User: How can a small helical binder grip a surface that mixes greasy patches with charged side chains and exposed backbone? The target is a putative quinol monooxygenase from Pedobacter.

Target sequence: MTFVIVGFVNTLTFAQSVQMVRIAKLEIYPEHLAQYKKLLEEEITSSIKKEPGVLTLYAVAEKDRPNFITIFETYLDEQAYQKHLKSPHFIKYKTSTEKMVKNLELIPCLPISLGAKQKH

Starting minibinder sequence: LNPMLNFYYNMFQSTLREVEENAADDDSPEARRLRRLLARGLRRAEAYGRALRRTGGRLSEAERDRYEKAVLTSGDEVEQQKHRWRRARRQ

Computed backbone of the complex, before any changes:
């Protein structure tokens, strides 16, 4: 039996695979909210299905202000993020929603802890 | 055959027209920064376009990645600053 002893390099283990983390905060014109949500869902579904480097796209609306949307985004690395930005499904989303977005804030983040349960 | 370059170039040009048509005399810090970012984004997009024409689209992977990264970086910067500028104008 042959073991790959990756643990022996734990002092040289490169935990340098730091995920790229961003928050997008959007204000959507209320008259466009229903269509915007549909387009966002299509983009997220395509990104998760087609791009292994897109790890998380969690989009939520504020309960009391449903046209205020926050998207929590994680990518394997900077290269994965750049590939996402040039993807056809992302460009379609941006082109289709440009006039629906009243305000956009993009906040690069440093991860503290990225916990999620695995599928059971 | 470069939908990414076309999209970002058009976004830079559209944003510049918005500034020039609606706020030609706006000398605010937000407008000045937006103009600087637009100028850089347009230069980067135009440089990539020229490189594609000179080579008939036959850039090496490394060359294409460098041009694309520059354009995409400017795309992020312009998108964020455009919304900061629009917010400042609404006040």

Advisor: It has to cover the nonpolar patches while giving partners to the polar groups it buries, across both helices and strands of the target. All the structures and outcomes here are computed, and none has been checked by experiment. Each mutant is compared with the template, meaning the best design so far.

User: Leu72, in the binder's third helix, rests against the target's Gln82, Leu85 and Lys86. What does L72M do?

Advisor: The modelled interface deteriorates, so the template stays. Methionine reaches the same residues, but binder Tyr8 loses its hydrogen bond to the backbone of target Leu85. A more flexible side chain may support this patch less firmly.

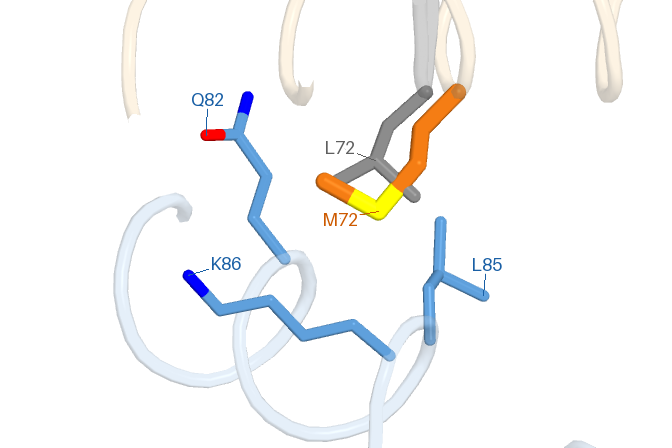
L72M beside target Gln82, Leu85 and Lys86, with the old side chain gray, the new one orange and target residues blue. In every panel, a dashed line is a polar contact in that particular model; the discussion ignores those that don't recur across predictions.

User: What about Y8L+H83V? Tyr8 makes that backbone hydrogen bond from the first helix, and His83, in the third, lies against target Asn103 and Leu104.

Advisor: The modelled interface deteriorates sharply, and the mutant is dropped. No reliable binding position emerges. Leucine lacks tyrosine's hydroxyl and valine has less reach than histidine, so either change could be responsible.

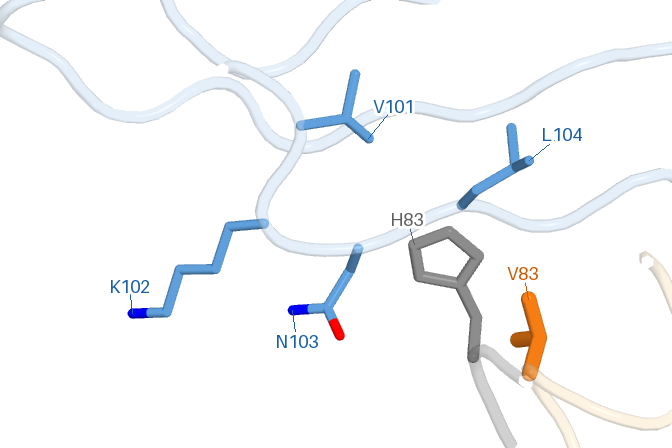
H83V with target Val101, Lys102, Asn103 and Leu104.

User: In the third helix, Lys69 grazes target Gln82 and Gly75 has no lasting contact. How does K69R+G75Y fare?

Advisor: It improves the modelled interface and becomes the template. Arg69 settles against Gln82, while Tyr75 meets target Leu85, Phe90 and Lys94. The ring plausibly fills space that glycine leaves empty, though the two mutations share the credit.

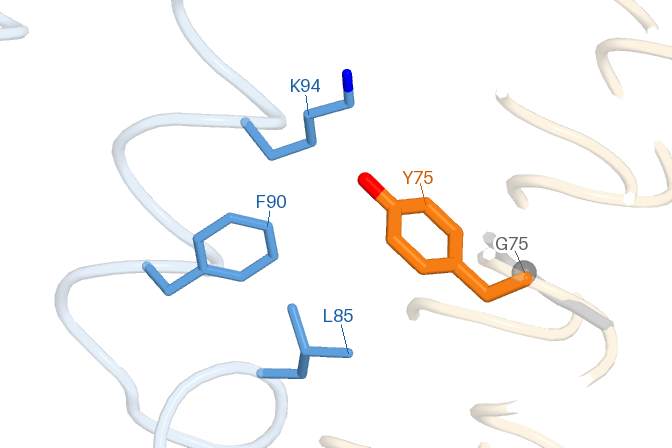
G75Y with target Leu85, Phe90 and Lys94.

User: Take F7G+E79I+Q80L. Phe7 in the first helix touches target Ile91 and Lys94. In the third, Glu79 forms a salt bridge with Lys94 while sitting near the target's like-charged Glu98, and Gln80 contacts target Leu106.

Advisor: A large deterioration of the modelled interface rules this one out. The binder's placement becomes uncertain, so new contacts cannot be described. Losing the salt bridge and putting helix-weakening glycine at position 7 are both possible causes.

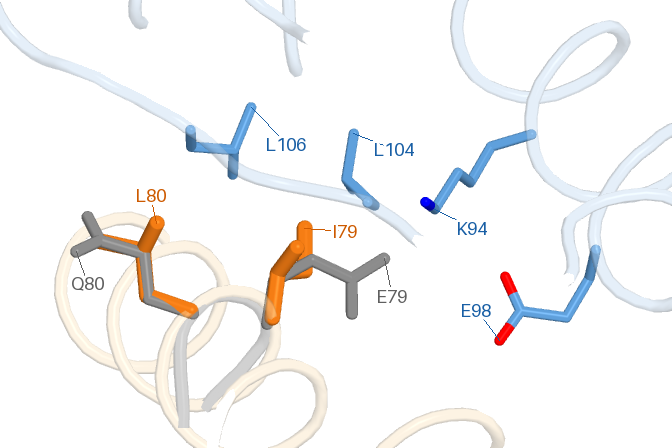
E79I and Q80L, laid onto the template's pose, with target Lys94, Glu98, Leu104 and Leu106.

User: And R69N+D76M? Arg69 leans on target Gln82. Asp76, also in the third helix, pairs with target Arg22 and hydrogen-bonds to Tyr81, close to the target's acidic Glu78.

Advisor: The modelled interface deteriorates greatly, and the template is kept. Asn69 only brushes Gln82 and Lys86. Met76 lies against Tyr81 and Leu85 without either of aspartate's polar bonds. Those bonds may be worth more than the added nonpolar contact, but position 69 changes too.

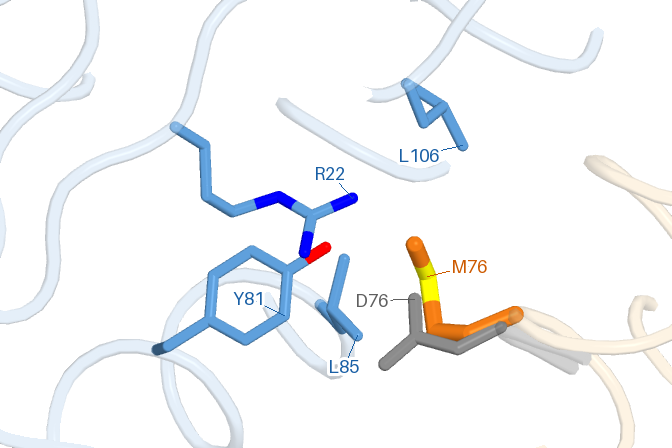
D76M with target Arg22, Tyr81, Leu85 and Leu106.

User: In P3E+E46A+H83W, Pro3 and second-helix Glu46 have no stable target contacts. His83 touches target Asn103 and Leu104 and hydrogen-bonds to the Leu104 backbone. What happens?

Advisor: The modelled interface improves, and all three mutations carry forward. Trp83 spreads over target Val101, Lys102, Asn103 and Leu104, and binder Arg87 gains contact with Glu105, although Tyr75 loses Phe90 and Lys94. The broad ring is the likeliest contributor, since Glu3 and Ala46 stay clear of the target, but indirect effects from them remain possible.

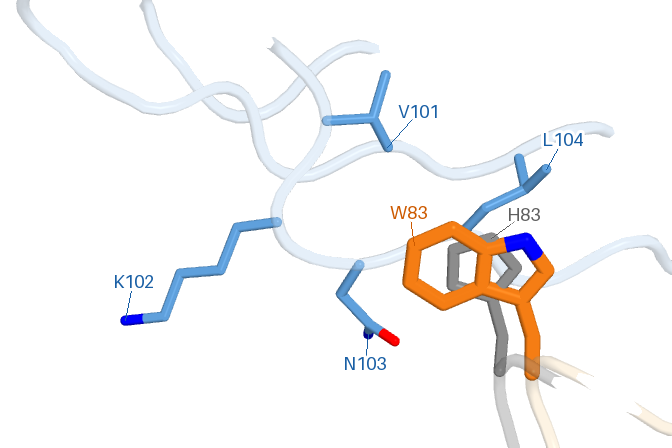
H83W with target Val101, Lys102, Asn103 and Leu104.

User: Toward opposite ends of the third helix, Glu68 makes a salt bridge with target Lys86, and Arg90 hydrogen-bonds to the backbone of target Lys102. What comes of E68L+R90I?

Advisor: This pair makes the modelled interface deteriorate severely and is discarded. Leu68 touches Lys86 but cannot complement its charge, Ile90 has no persistent contact, and binder Arg87 loses its hydrogen bond to Asn103. Polar links at the ends of the interface probably help hold the helix in place.

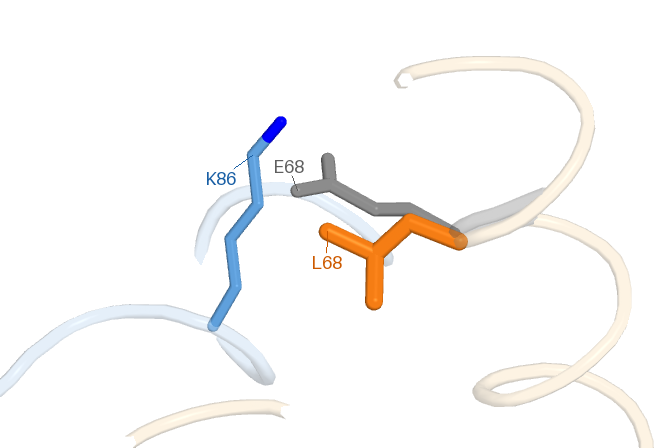
E68L with target Lys86.

User: How about W83F+R87F? Trp83 covers target Val101 through Leu104. Arg87, a helical turn away, hydrogen-bonds to Asn103 and the Leu104 backbone and touches Glu105.

Advisor: The modelled interface deteriorates, leaving the template in place. Phe83 keeps tryptophan's neighbors, whereas Phe87 makes only glancing contact with Asn103. That points toward arginine's lost hydrogen bonds, though the smaller ring at 83 may also cost something.

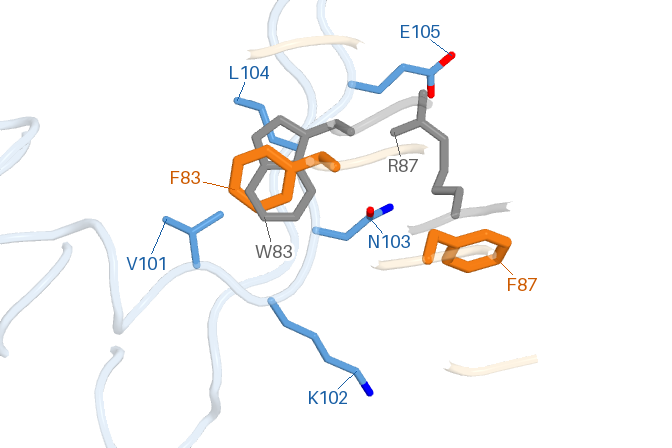
W83F and R87F with target Val101 through Glu105.

User: What does F7Q do alone, given that Phe7 sits against target Ile91 and Lys94?

Advisor: Here the modelled interface improves, giving a new template. Gln7 keeps only Ile91, but binder Tyr8 now reaches that residue too, and Tyr75 regains Phe90 and Lys94. Some contacts elsewhere disappear, including Arg87 with target Glu105. Removing the ring may let the binder's tyrosines seat better.

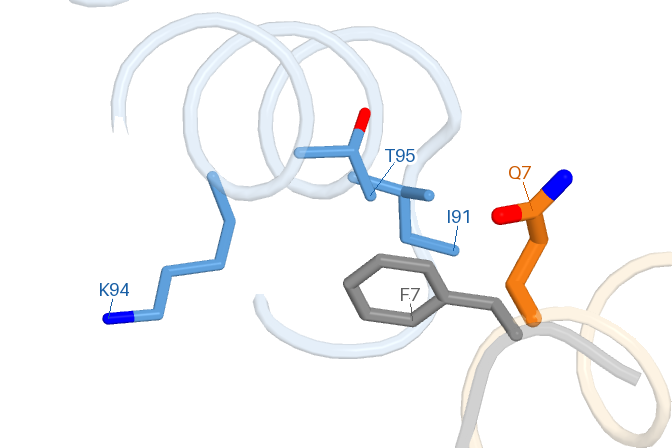
F7Q with target Ile91, Lys94 and Thr95.

User: With Gln7 resting on target Ile91, what is the effect of Q7M?

Advisor: The modelled interface deteriorates, so glutamine stays. Met7 touches Ile91 and also Thr95, but binder Tyr8 loses Ile91 and Tyr75 loses Phe90. As with phenylalanine, a nonpolar side chain here seems to make its contacts at the tyrosines' expense.

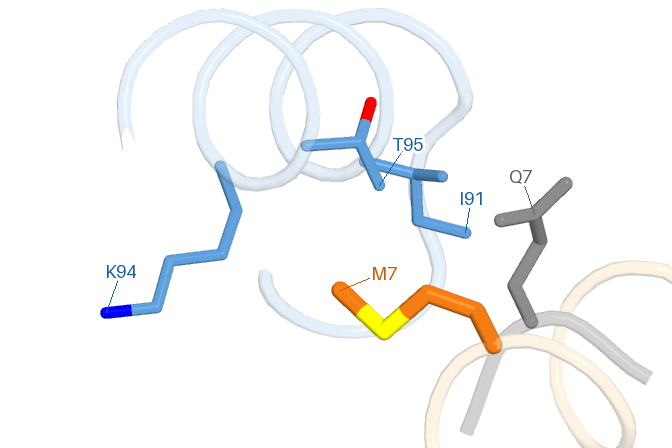
Q7M with target Ile91, Lys94 and Thr95.

User: Consider R69L+D76W. In this template, Arg69 only skims target Gln82, and Asp76 hydrogen-bonds to target Tyr81, still near Glu78.

Advisor: The deterioration in the modelled interface is large, and neither mutation is kept. Leu69 contacts Gln82, and Trp76 meets target Arg22, Tyr81, Leu106 and Pro108, without the hydrogen bond. As with methionine, nonpolar bulk appears a poor substitute for aspartate, although both mutants also remove Arg69.

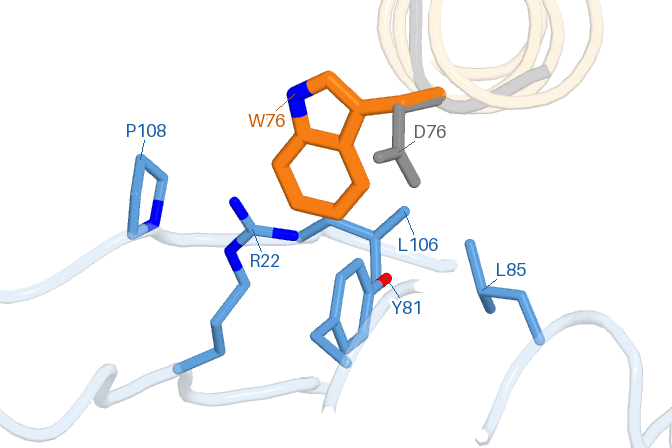
D76W with target Arg22, Tyr81, Leu85, Leu106 and Pro108.

User: Arg58 sits in a binder loop with no regular target contact. What about R58K?

Advisor: The modelled interface is essentially unchanged, and the template keeps arginine. Lys58 also stays off the target and preserves the charge, which presumably explains the tolerance.

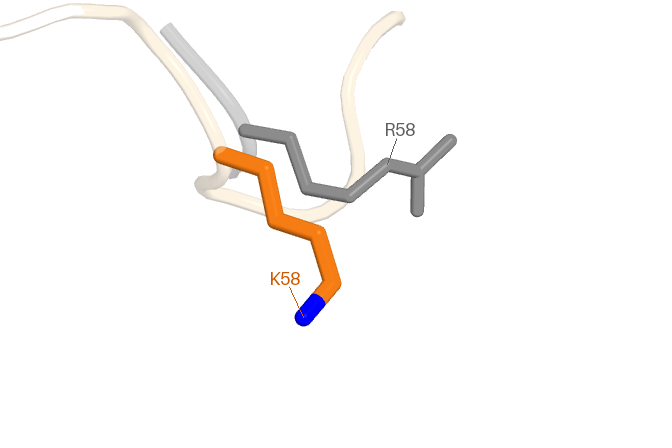
R58K, with no target residue near enough to draw.

User: What happens with Q7K+R69Q+Q80H? Gln7 touches target Ile91, Arg69 grazes Gln82, and Gln80 lies against Leu106 while hydrogen-bonding to its backbone.

Advisor: The modelled interface deteriorates, and the mutant is set aside. Lys7 keeps Ile91, Gln69 contacts Gln82, and His80 touches Leu106 and Pro108 without the backbone bond. Lys7 might be unwelcome near target Lys94, but the contacts do not single out a cause.

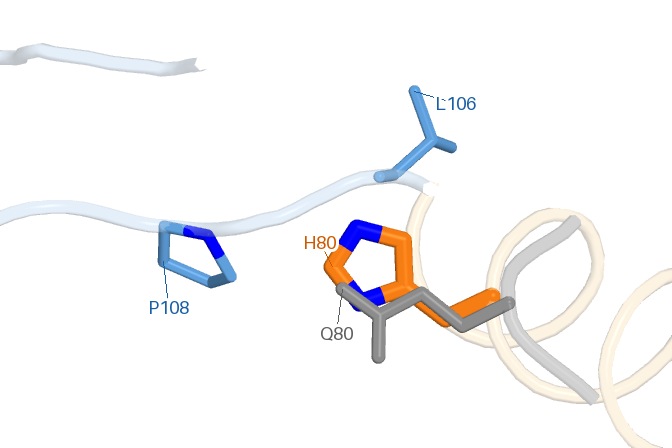
Q80H with target Leu106 and Pro108.

User: And Q7E+E79Q? Gln7 meets target Ile91, and Glu79 pairs with Lys94 near the target's Glu98.

Advisor: With these, the modelled interface deteriorates and the template holds. Glu7 still meets Ile91, but Gln79 only brushes Lys94 and Leu106, and binder Tyr75 loses Lys94. The salt bridge probably outweighs any repulsion from Glu98, though the new charge at 7 may contribute.

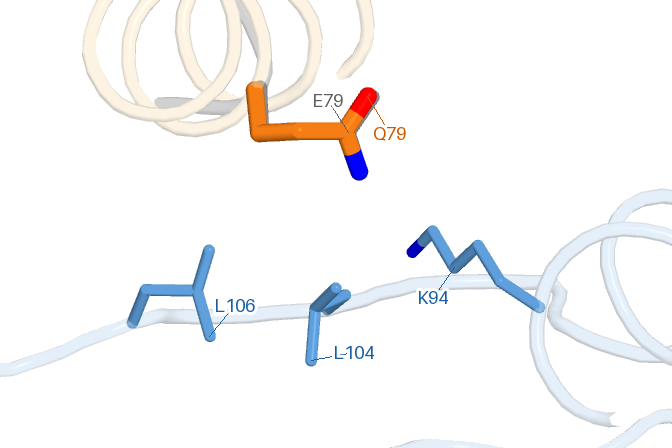
E79Q with target Lys94, Leu104 and Leu106.

User: How does L72F+Q80N compare? Leu72 contacts target Gln82, Leu85 and Lys86, and Gln80 has its backbone bond to Leu106.

Advisor: The modelled interface holds about level, so the template is retained. Phe72 covers the same residues, and binder Met4 gains target Ile91, while the shorter Asn80 hardly reaches Leu106. Either both mutations are tolerated or their effects cancel.

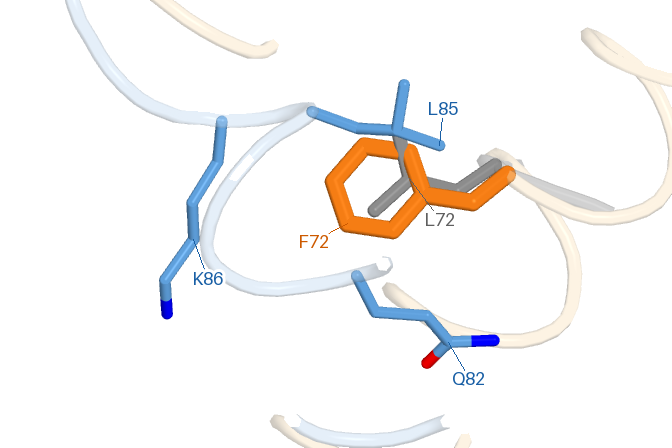
L72F with target Gln82, Leu85 and Lys86.

User: Met4, in the first helix, lies along target Lys86. What does M4E do?

Advisor: It causes the modelled interface to deteriorate and is not adopted. Glu4 touches target Ile91 instead of pairing with Lys86. Binder Tyr75 loses Lys94, and Gln80 loses its backbone bond. Placing a carboxylate against a nonpolar residue may unsettle the fit.

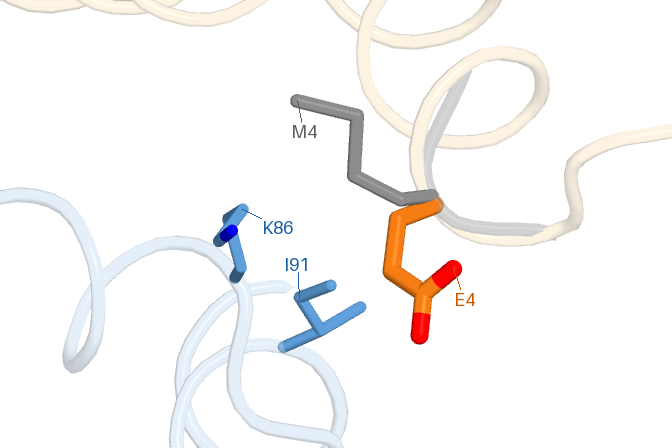
M4E with target Lys86 and Ile91.

User: Which design is best overall?

Advisor: The one carrying P3E+F7Q+E46A+K69R+G75Y+H83W. Its modelled interface improves greatly on the start and is predicted with confidence.

Final sequence: LNEMLNQYYNMFQSTLREVEENAADDDSPEARRLRRLLARGLRRAAAYGRALRRTGGRLSEAERDRYERAVLTSYDEVEQQKWRWRRARRQ

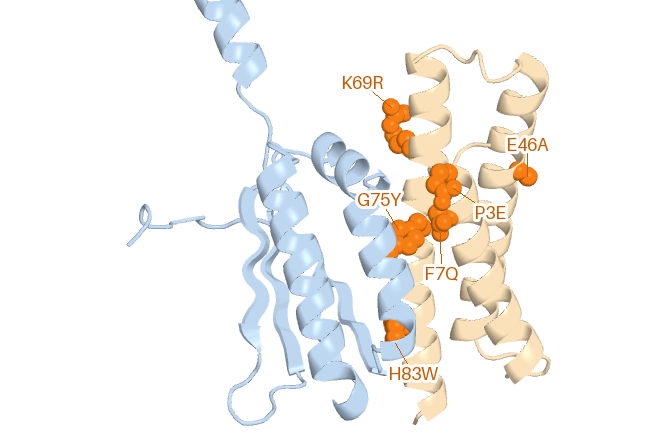
The final complex, with the target pale blue, the binder pale orange and side chains that differ from the start as orange spheres.

User: So what does this target want from a binder?

Advisor: Against the target's helices, the predictions favor Tyr75 over Leu85 and Phe90, and Tyr8 touching Ile91 while bonding to the Leu85 backbone. Binder position 72 suits leucine, or perhaps phenylalanine, better than methionine. Position 4 prefers methionine to glutamate, and position 7 prefers neutral, polar glutamine to phenylalanine or methionine.

Along the target's Val101 to Leu106 stretch, they favor a broad ring such as Trp83, accompanied by Arg87 and Arg90 bonding to exposed backbone. Gln80 does likewise, but seems more replaceable. They also favor keeping binder Glu68 opposite target Lys86, Glu79 opposite Lys94, and Asp76 bonded to Tyr81. Much of this rests on combined mutations, so individual contributions are uncertain.

The main thing to avoid is trading those salt bridges and hydrogen bonds for nonpolar bulk, even when the larger side chain is predicted to touch more of the target.